Interviewer: The target is a Rhodococcus protein containing a polymerase nucleotidyl transferase domain: MAAPARSPDSDHLRAVLAARRAEVRRTLAKYGAFDAKLFGSVARGDAGPNSDIDLMVSIEAPEYEQVVSMLGLADELSELLGAKVDVVARGVAKDVVSETAVADMIDV

The starting binder is a nanobody, numbered sequentially rather than by an antibody scheme: QLQLVESGGGLVQAGGSMRLSCAASGSFFTIVSGWHRQAPGKQRELVAAISTLDTYADDSVKGRFTISRDNTKNTVYLQMNSLKVEDTAVYYCARFSNAKRAEEYWGQGTQVTVSS

Folding the sequences together gives this model.
Amino acid sequence: MAAPARSPDSDHLRAVLAARRAEVRRTLAKYGAFDAKLFGSVARGDAGPNSDIDLMVSIEAPEYEQVVSMLGLADELSELLGAKVDVVARGVAKDVVSETAVADMIDV
Amino acid sequence: QLQLVESGGGLVQAGGSMRLSCAASGSFFTIVSGWHRQAPGKQRELVAAISTLDTYADDSVKGRFTISRDNTKNTVYLQMNSLKVEDTAVYYCARFSNAKRAEEYWGQGTQVTVSS
């Protein structure tokens, strides 16, 4: 209301994430993921009705374990939240990391 | 016990195509499956991975290799197009438990040889 650029879908998806925060954090920990940040359209406030929840995480493991973990996290968190969740591991997706403004990220 | 059987390897000329298959014997469910490769004298490296929602491909094969899955046959495929000599390696399929990322199941490997 005071921030007219923020979409209702962004507010909704942020609320979905917040309502299940403890379960989200538990799932992240199961995969060894830390420093989780929300990014993308939901974080910027311009999400539409079919937007994904984009999460960026760190995983201290060999690259292949990071890939396996980010894919497994995406599947599990999508089921948990009832919305599509994309997970990007910082050590794997360097182009996404370089293209994402840190100031737009939100702590999970 | 879970067994993974790779097939489809062999000799192919550069620029050609080949499709690898990885069938699982027995009844089990895994959320992430992948293909790795190991060239002589090199470390095993991840080539592609697939979950129920998404796929991943290493930058060296992106756009040329496609991983896919047929759950009714409990089989994972790797379609390899525009093959290069540097793709020559033993290719291994792998399956990973969604509850424990450290539980890894590996096949015996299939040789892919790309000649110029």

Where do they meet?

Designer: On the target's helices. Binder framework residues and CDR loops cover target Tyr64, Val67, Val68 and Leu71, a largely hydrophobic patch bordered by acidic Glu65 and Asp75. All structures and binding effects here are computed and would need confirming by experiment.

Interviewer: We begin with S51G+N98I. What do those residues touch, and what happens?

Designer: In CDR2, Ser51 rests on target Leu71 and hydrogen-bonds to Asp75, while Asn98 in CDR3 grazes target Tyr31 and Glu76. The variant is predicted to bind worse. Ile98 settles against target Tyr31 and binder Asp54 gains a salt bridge to target Lys84, but Gly51 hardly reaches Leu71, and binder Leu53 slips off Asp75. A looser CDR2 may outweigh the gains. The starting design remains the parent, our running best.

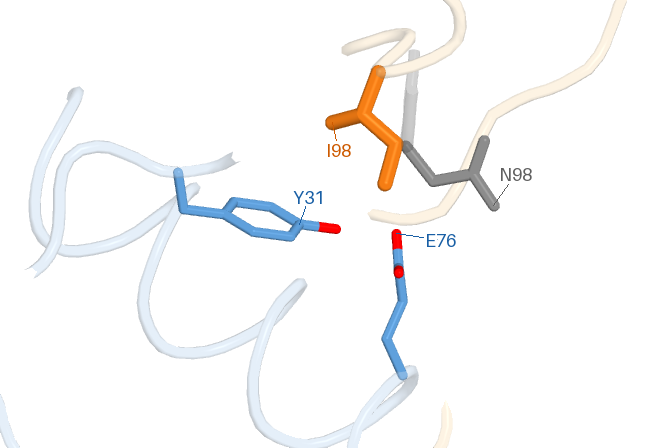
N98I beside target Tyr31 and Glu76, with the old side chain gray, the new one orange and target residues blue. These views use one predicted model apiece and draw its polar contacts as dashes; some don't hold up in repeat predictions, and the text doesn't count them.

Interviewer: What about I31T+Y56L?

Designer: Ile31 in CDR1 lies against target Asp75. Tyr56 in CDR2 hydrogen-bonds to target Glu63 and touches Val67 and Val92. Predicted binding is far worse. No reliable pose emerges, so I can only suspect that the smaller side chains cover too little surface.

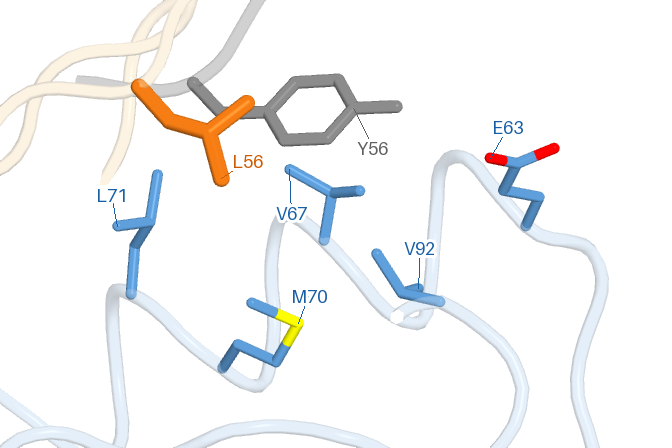
Y56L with target Glu63, Val67, Met70, Leu71 and Val92.

Interviewer: And N98I+A99P, both in CDR3?

Designer: Asn98 skims target Tyr31 and Glu76, and Ala99 skims target Lys30. This pair is predicted to bind about as well as the parent, which stays. Both new residues press on Tyr31, and Pro99 also on Lys30, so added contact need not bring a benefit.

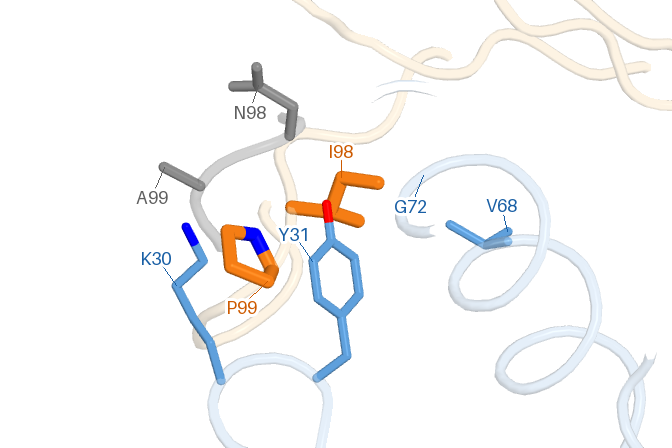
N98I+A99P with target Lys30, Tyr31, Val68 and Gly72, the old binder overlaid on the new pose.

Interviewer: How does T52S+F96Y fare?

Designer: Thr52 in CDR2 hydrogen-bonds to target Asp75 through both backbone and side chain, and Phe96 in CDR3 sits on target Val68. The variant is predicted to bind better and becomes the parent. Ser52 keeps both bonds and Tyr96 stays on Val68, so their contacts don't explain the gain. The hydroxyl at 52 and the ring at 96 survive, but neither mutation can be credited alone.

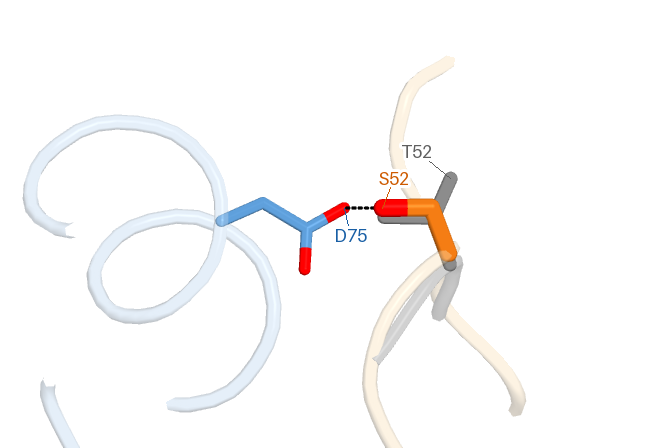
T52S beside target Asp75.

Interviewer: What does V32L+L53K do to that parent?

Designer: Val32 in CDR1 covers target Val68 and Leu71. Leu53 in CDR2 leans on target Asp75 and bonds to it through the backbone. The pair is predicted to bind worse. Leu32 trades Val68 for target Gly72, and Lys53 makes only glancing contacts, although binder Asn98 gains a backbone bond to target Tyr31. Lysine might seem suited to a nearby acid, but no salt bridge forms, and the lost packing probably matters.

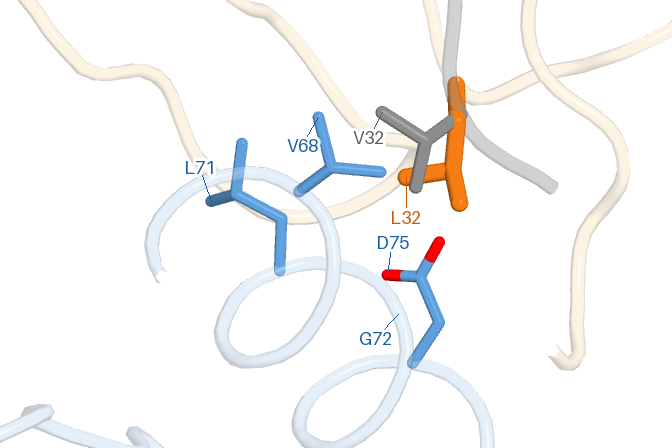
V32L with target Val68, Leu71, Gly72 and Asp75.

Interviewer: The next round is S51N+Y96H.

Designer: Ser51 contacts target Leu71 and Asp75, and Tyr96 covers target Val68. The prediction is for worse binding. Asn51 keeps serine's contacts and adds a bond to the Leu71 backbone, His96 stays on Val68, and binder Asp54 pairs with target Lys84. However, binder Leu53 shifts its packing from Asp75 to Lys84. Asparagine may displace the loop, or polar histidine may suit valine less well.

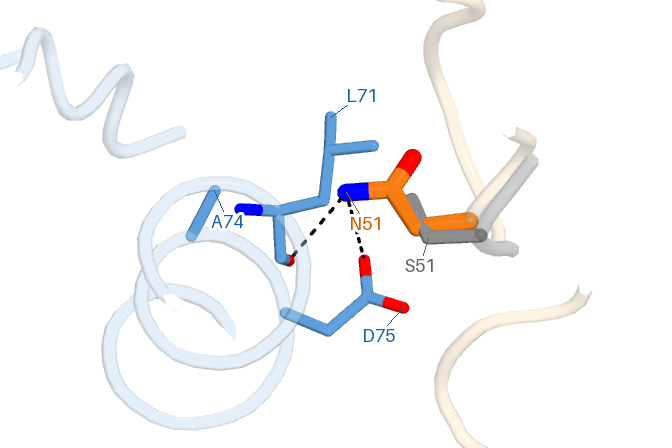
S51N with target Leu71, Ala74 and Asp75.

Interviewer: And S51Y+Y96L, at the same positions?

Designer: Again Ser51 starts against target Leu71 and Asp75, and Tyr96 against target Val68. This version is predicted to bind far worse, with no dependable pose. Tyrosine may be too bulky for serine's place against the helix, though losing the ring at 96 could contribute.

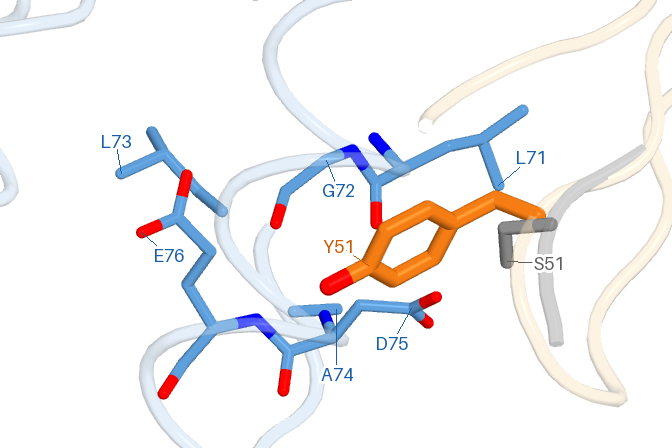
S51Y overlaid on the earlier design's pose, with target Leu71 through Glu76.

Interviewer: What comes of L53K+Y96W?

Designer: Leu53 holds target Asp75, and Tyr96 meets target Val68. Binding is predicted to be worse. Lys53 keeps the backbone bond and lies along target Asp75 and Ser78, while Trp96 still covers Val68. These contacts offer no clear explanation.

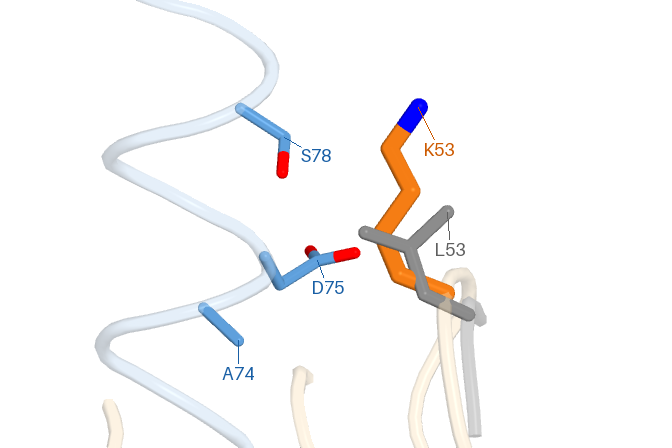
L53K with target Ala74, Asp75 and Ser78.

Interviewer: How about S52I+Y56P?

Designer: Ser52 hydrogen-bonds to target Asp75, and Tyr56 rests on target Val67. The variant is predicted to bind far worse and cannot be placed with confidence. Isoleucine has no hydroxyl to offer the acid, while proline removes an aromatic ring and constrains the backbone. Either could unsettle CDR2.

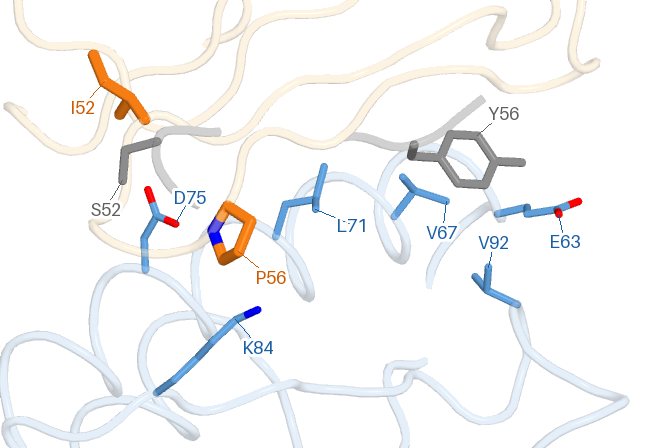
S52I+Y56P overlaid on the earlier design's pose, with target Glu63, Val67, Leu71, Asp75, Lys84 and Val92.

Interviewer: What happens with V32M+S51N?

Designer: Val32 spans target Val68 and Leu71, and Ser51 meets target Leu71 and Asp75. Far worse binding is predicted. Met32 additionally reaches target Gly72, and Asn51 again bonds to the Leu71 backbone, but binder Leu53 loses its packing on Asp75. Enlarging two residues that share Leu71 may crowd this spot.

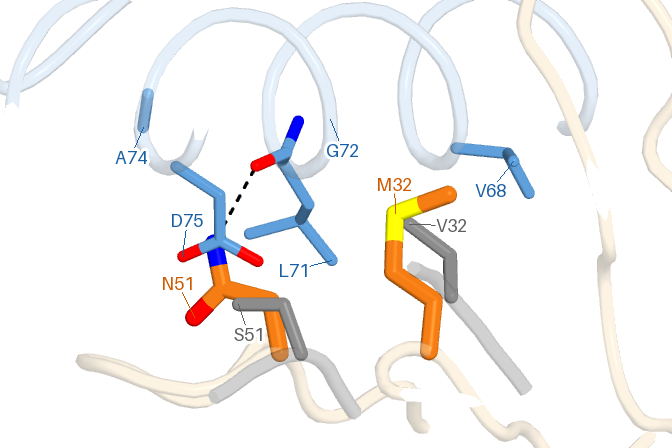
V32M+S51N with target Val68, Leu71, Gly72, Ala74 and Asp75.

Interviewer: And A49S+D54E, in CDR2?

Designer: Ala49 just brushes target Leu71, and Asp54 sits near another negative charge, target Asp86. Together the mutations are predicted to make binding far worse. Ser49 grazes target Val67, Val68 and Leu71, while Glu54 lies on Leu71, still close to Asp86. The likely cost is bringing polar groups onto a hydrophobic surface without relieving the repulsion.

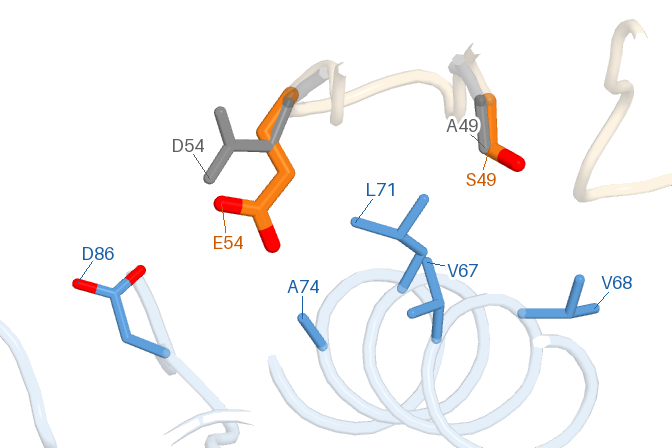
A49S+D54E with target Val67, Val68, Leu71, Ala74 and Asp86.

Interviewer: What does S51V+S52R give?

Designer: Both serines hydrogen-bond to target Asp75, and Ser51 also touches target Leu71. This pair is predicted to bind far worse. Without a trustworthy pose, I can only infer that replacing both small hydroxyl-bearing residues spoils the fit around Asp75.

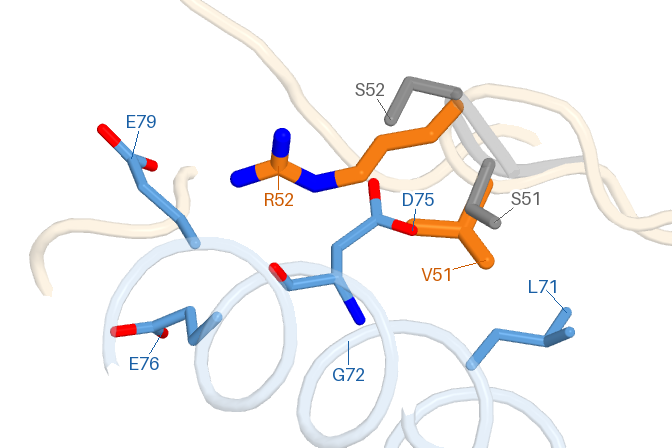
S51V+S52R overlaid on the earlier design's pose, with target Leu71, Gly72, Asp75, Glu76 and Glu79.

Interviewer: The next round is N98I+A102L.

Designer: Asn98 lightly touches target Lys30, Tyr31 and Glu76, and Ala102, also in CDR3, has no consistent partner. The variant is predicted to bind better, so both mutations join the parent. Ile98 nestles against Lys30 and Tyr31, Leu102 reaches target Glu65, and binder Ile31 picks up target Gly72. The gain plausibly comes from broader packing, since even charged side chains have carbon stretches to lean on. N98I brought no net gain with its earlier partners, which points toward Leu102 or the combination, but neither mutation appears alone.

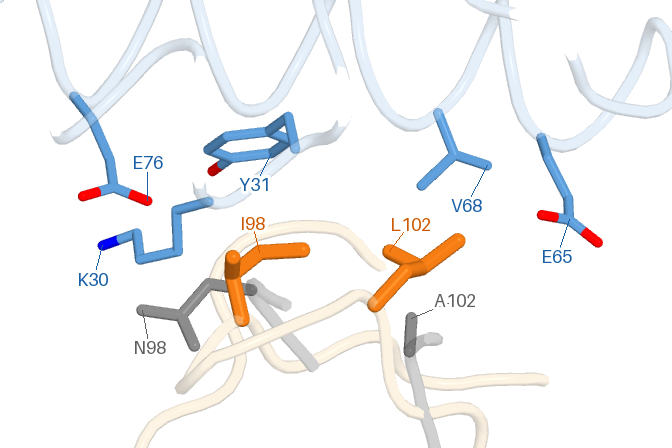
N98I+A102L with target Lys30, Tyr31, Glu65, Val68 and Glu76.

Interviewer: From there, what about V32H+L53Q?

Designer: Val32 covers target Val68 and Leu71, and Leu53 lies against target Asp75. The result is predicted to bind far worse. His32 retains only Leu71. Gln53 keeps the backbone bond and adds a bond to target Ser78, but no longer packs against Asp75. Binder Ile31 also loses target Gly72, Asp75 and Glu76, suggesting that CDR1 is pushed out of place.

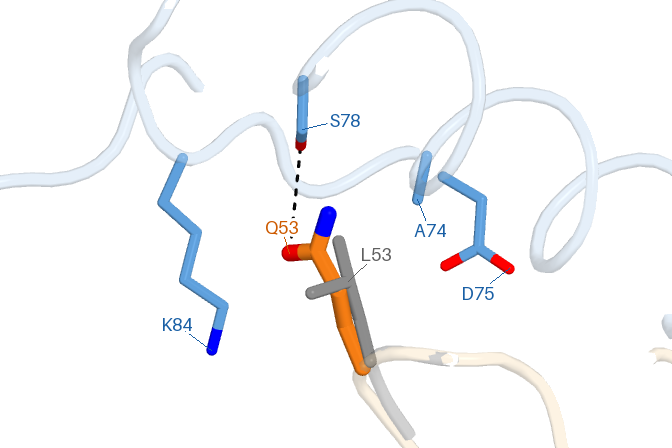
L53Q with target Ala74, Asp75, Ser78 and Lys84.

Interviewer: And S51V+S52R on this parent?

Designer: Here Ser51 simply rests on target Leu71, while Ser52 bonds to target Asp75. It is predicted to bind worse than the parent. This time there is a pose: Val51 touches Leu71 and Asp75, and Arg52 forms salt bridges with target Asp75 and Glu79. Yet the backbone bond at 52 goes, along with packing by binder Ile31 and Leu53 on Asp75. Charge pairing apparently cannot make up for the close fit.

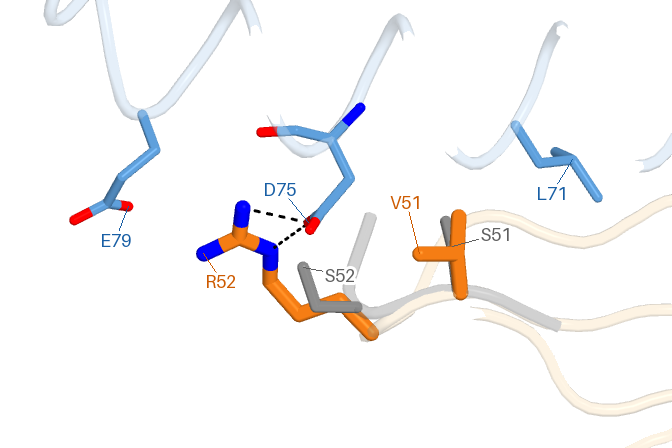
S51V+S52R with target Leu71, Asp75 and Glu79.

Interviewer: How does L53V+A99W fare?

Designer: Leu53 holds target Asp75 by packing and a backbone bond, and Ala99 grazes target Lys30. Predicted binding is worse. Val53 touches target Ala74 and Asp75 but lacks that bond, and Trp99 finds no steady partner. Binder Ser51 and Leu102 gain some packing, while binder Ile31 leaves target Gly72. The missing bond may contribute, though the mutations' effects can't be separated.

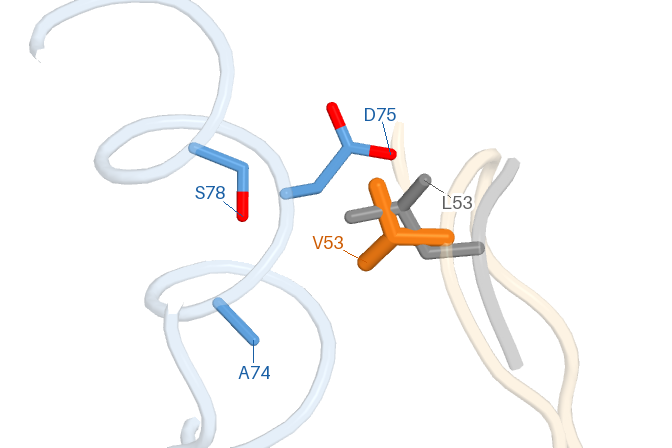
L53V with target Ala74, Asp75 and Ser78.

Interviewer: Which design comes out best overall?

Designer: The one carrying T52S+F96Y+N98I+A102L, predicted to bind far better than the start, with a confidently modelled interface: QLQLVESGGGLVQAGGSMRLSCAASGSFFTIVSGWHRQAPGKQRELVAAISSLDTYADDSVKGRFTISRDNTKNTVYLQMNSLKVEDTAVYYCARYSIAKRLEEYWGQGTQVTVSS

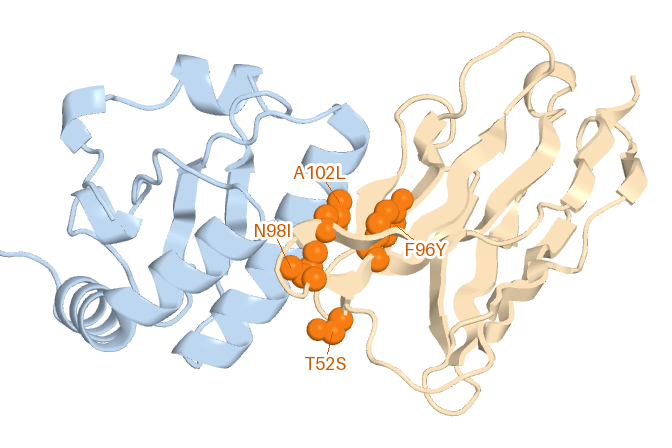
The whole final complex, with the target pale blue, the binder pale orange and side chains that differ from the start as orange spheres.

Interviewer: So what does this target want from a binder?

Designer: The predictions favor a close fit around target Asp75: small serines at binder positions 51 and 52, hydrogen bonds from Ser52 and the Leu53 backbone, and packing from Ile31 and Leu53. Over the hydrophobic patch, they favor compact Val32 on target Val68 and Leu71, with aromatic Tyr56 and Tyr96 on target Val67 and Val68 respectively. Binder His36, Leu46 and Glu104 meet target Tyr64, though they are never varied. In CDR3, they favor hydrophobic Ile98 and Leu102 together, reaching target Lys30, Tyr31 and Glu65.

Because the mutations come in pairs, the warnings are tentative. The predictions disfavor extra bulk at binder positions 32, 51 and 52, replacing Leu53 or Tyr56, and adding polar groups over the hydrophobic patch. They also give little reason to accept a new hydrogen bond or salt bridge at the cost of packing around target Asp75.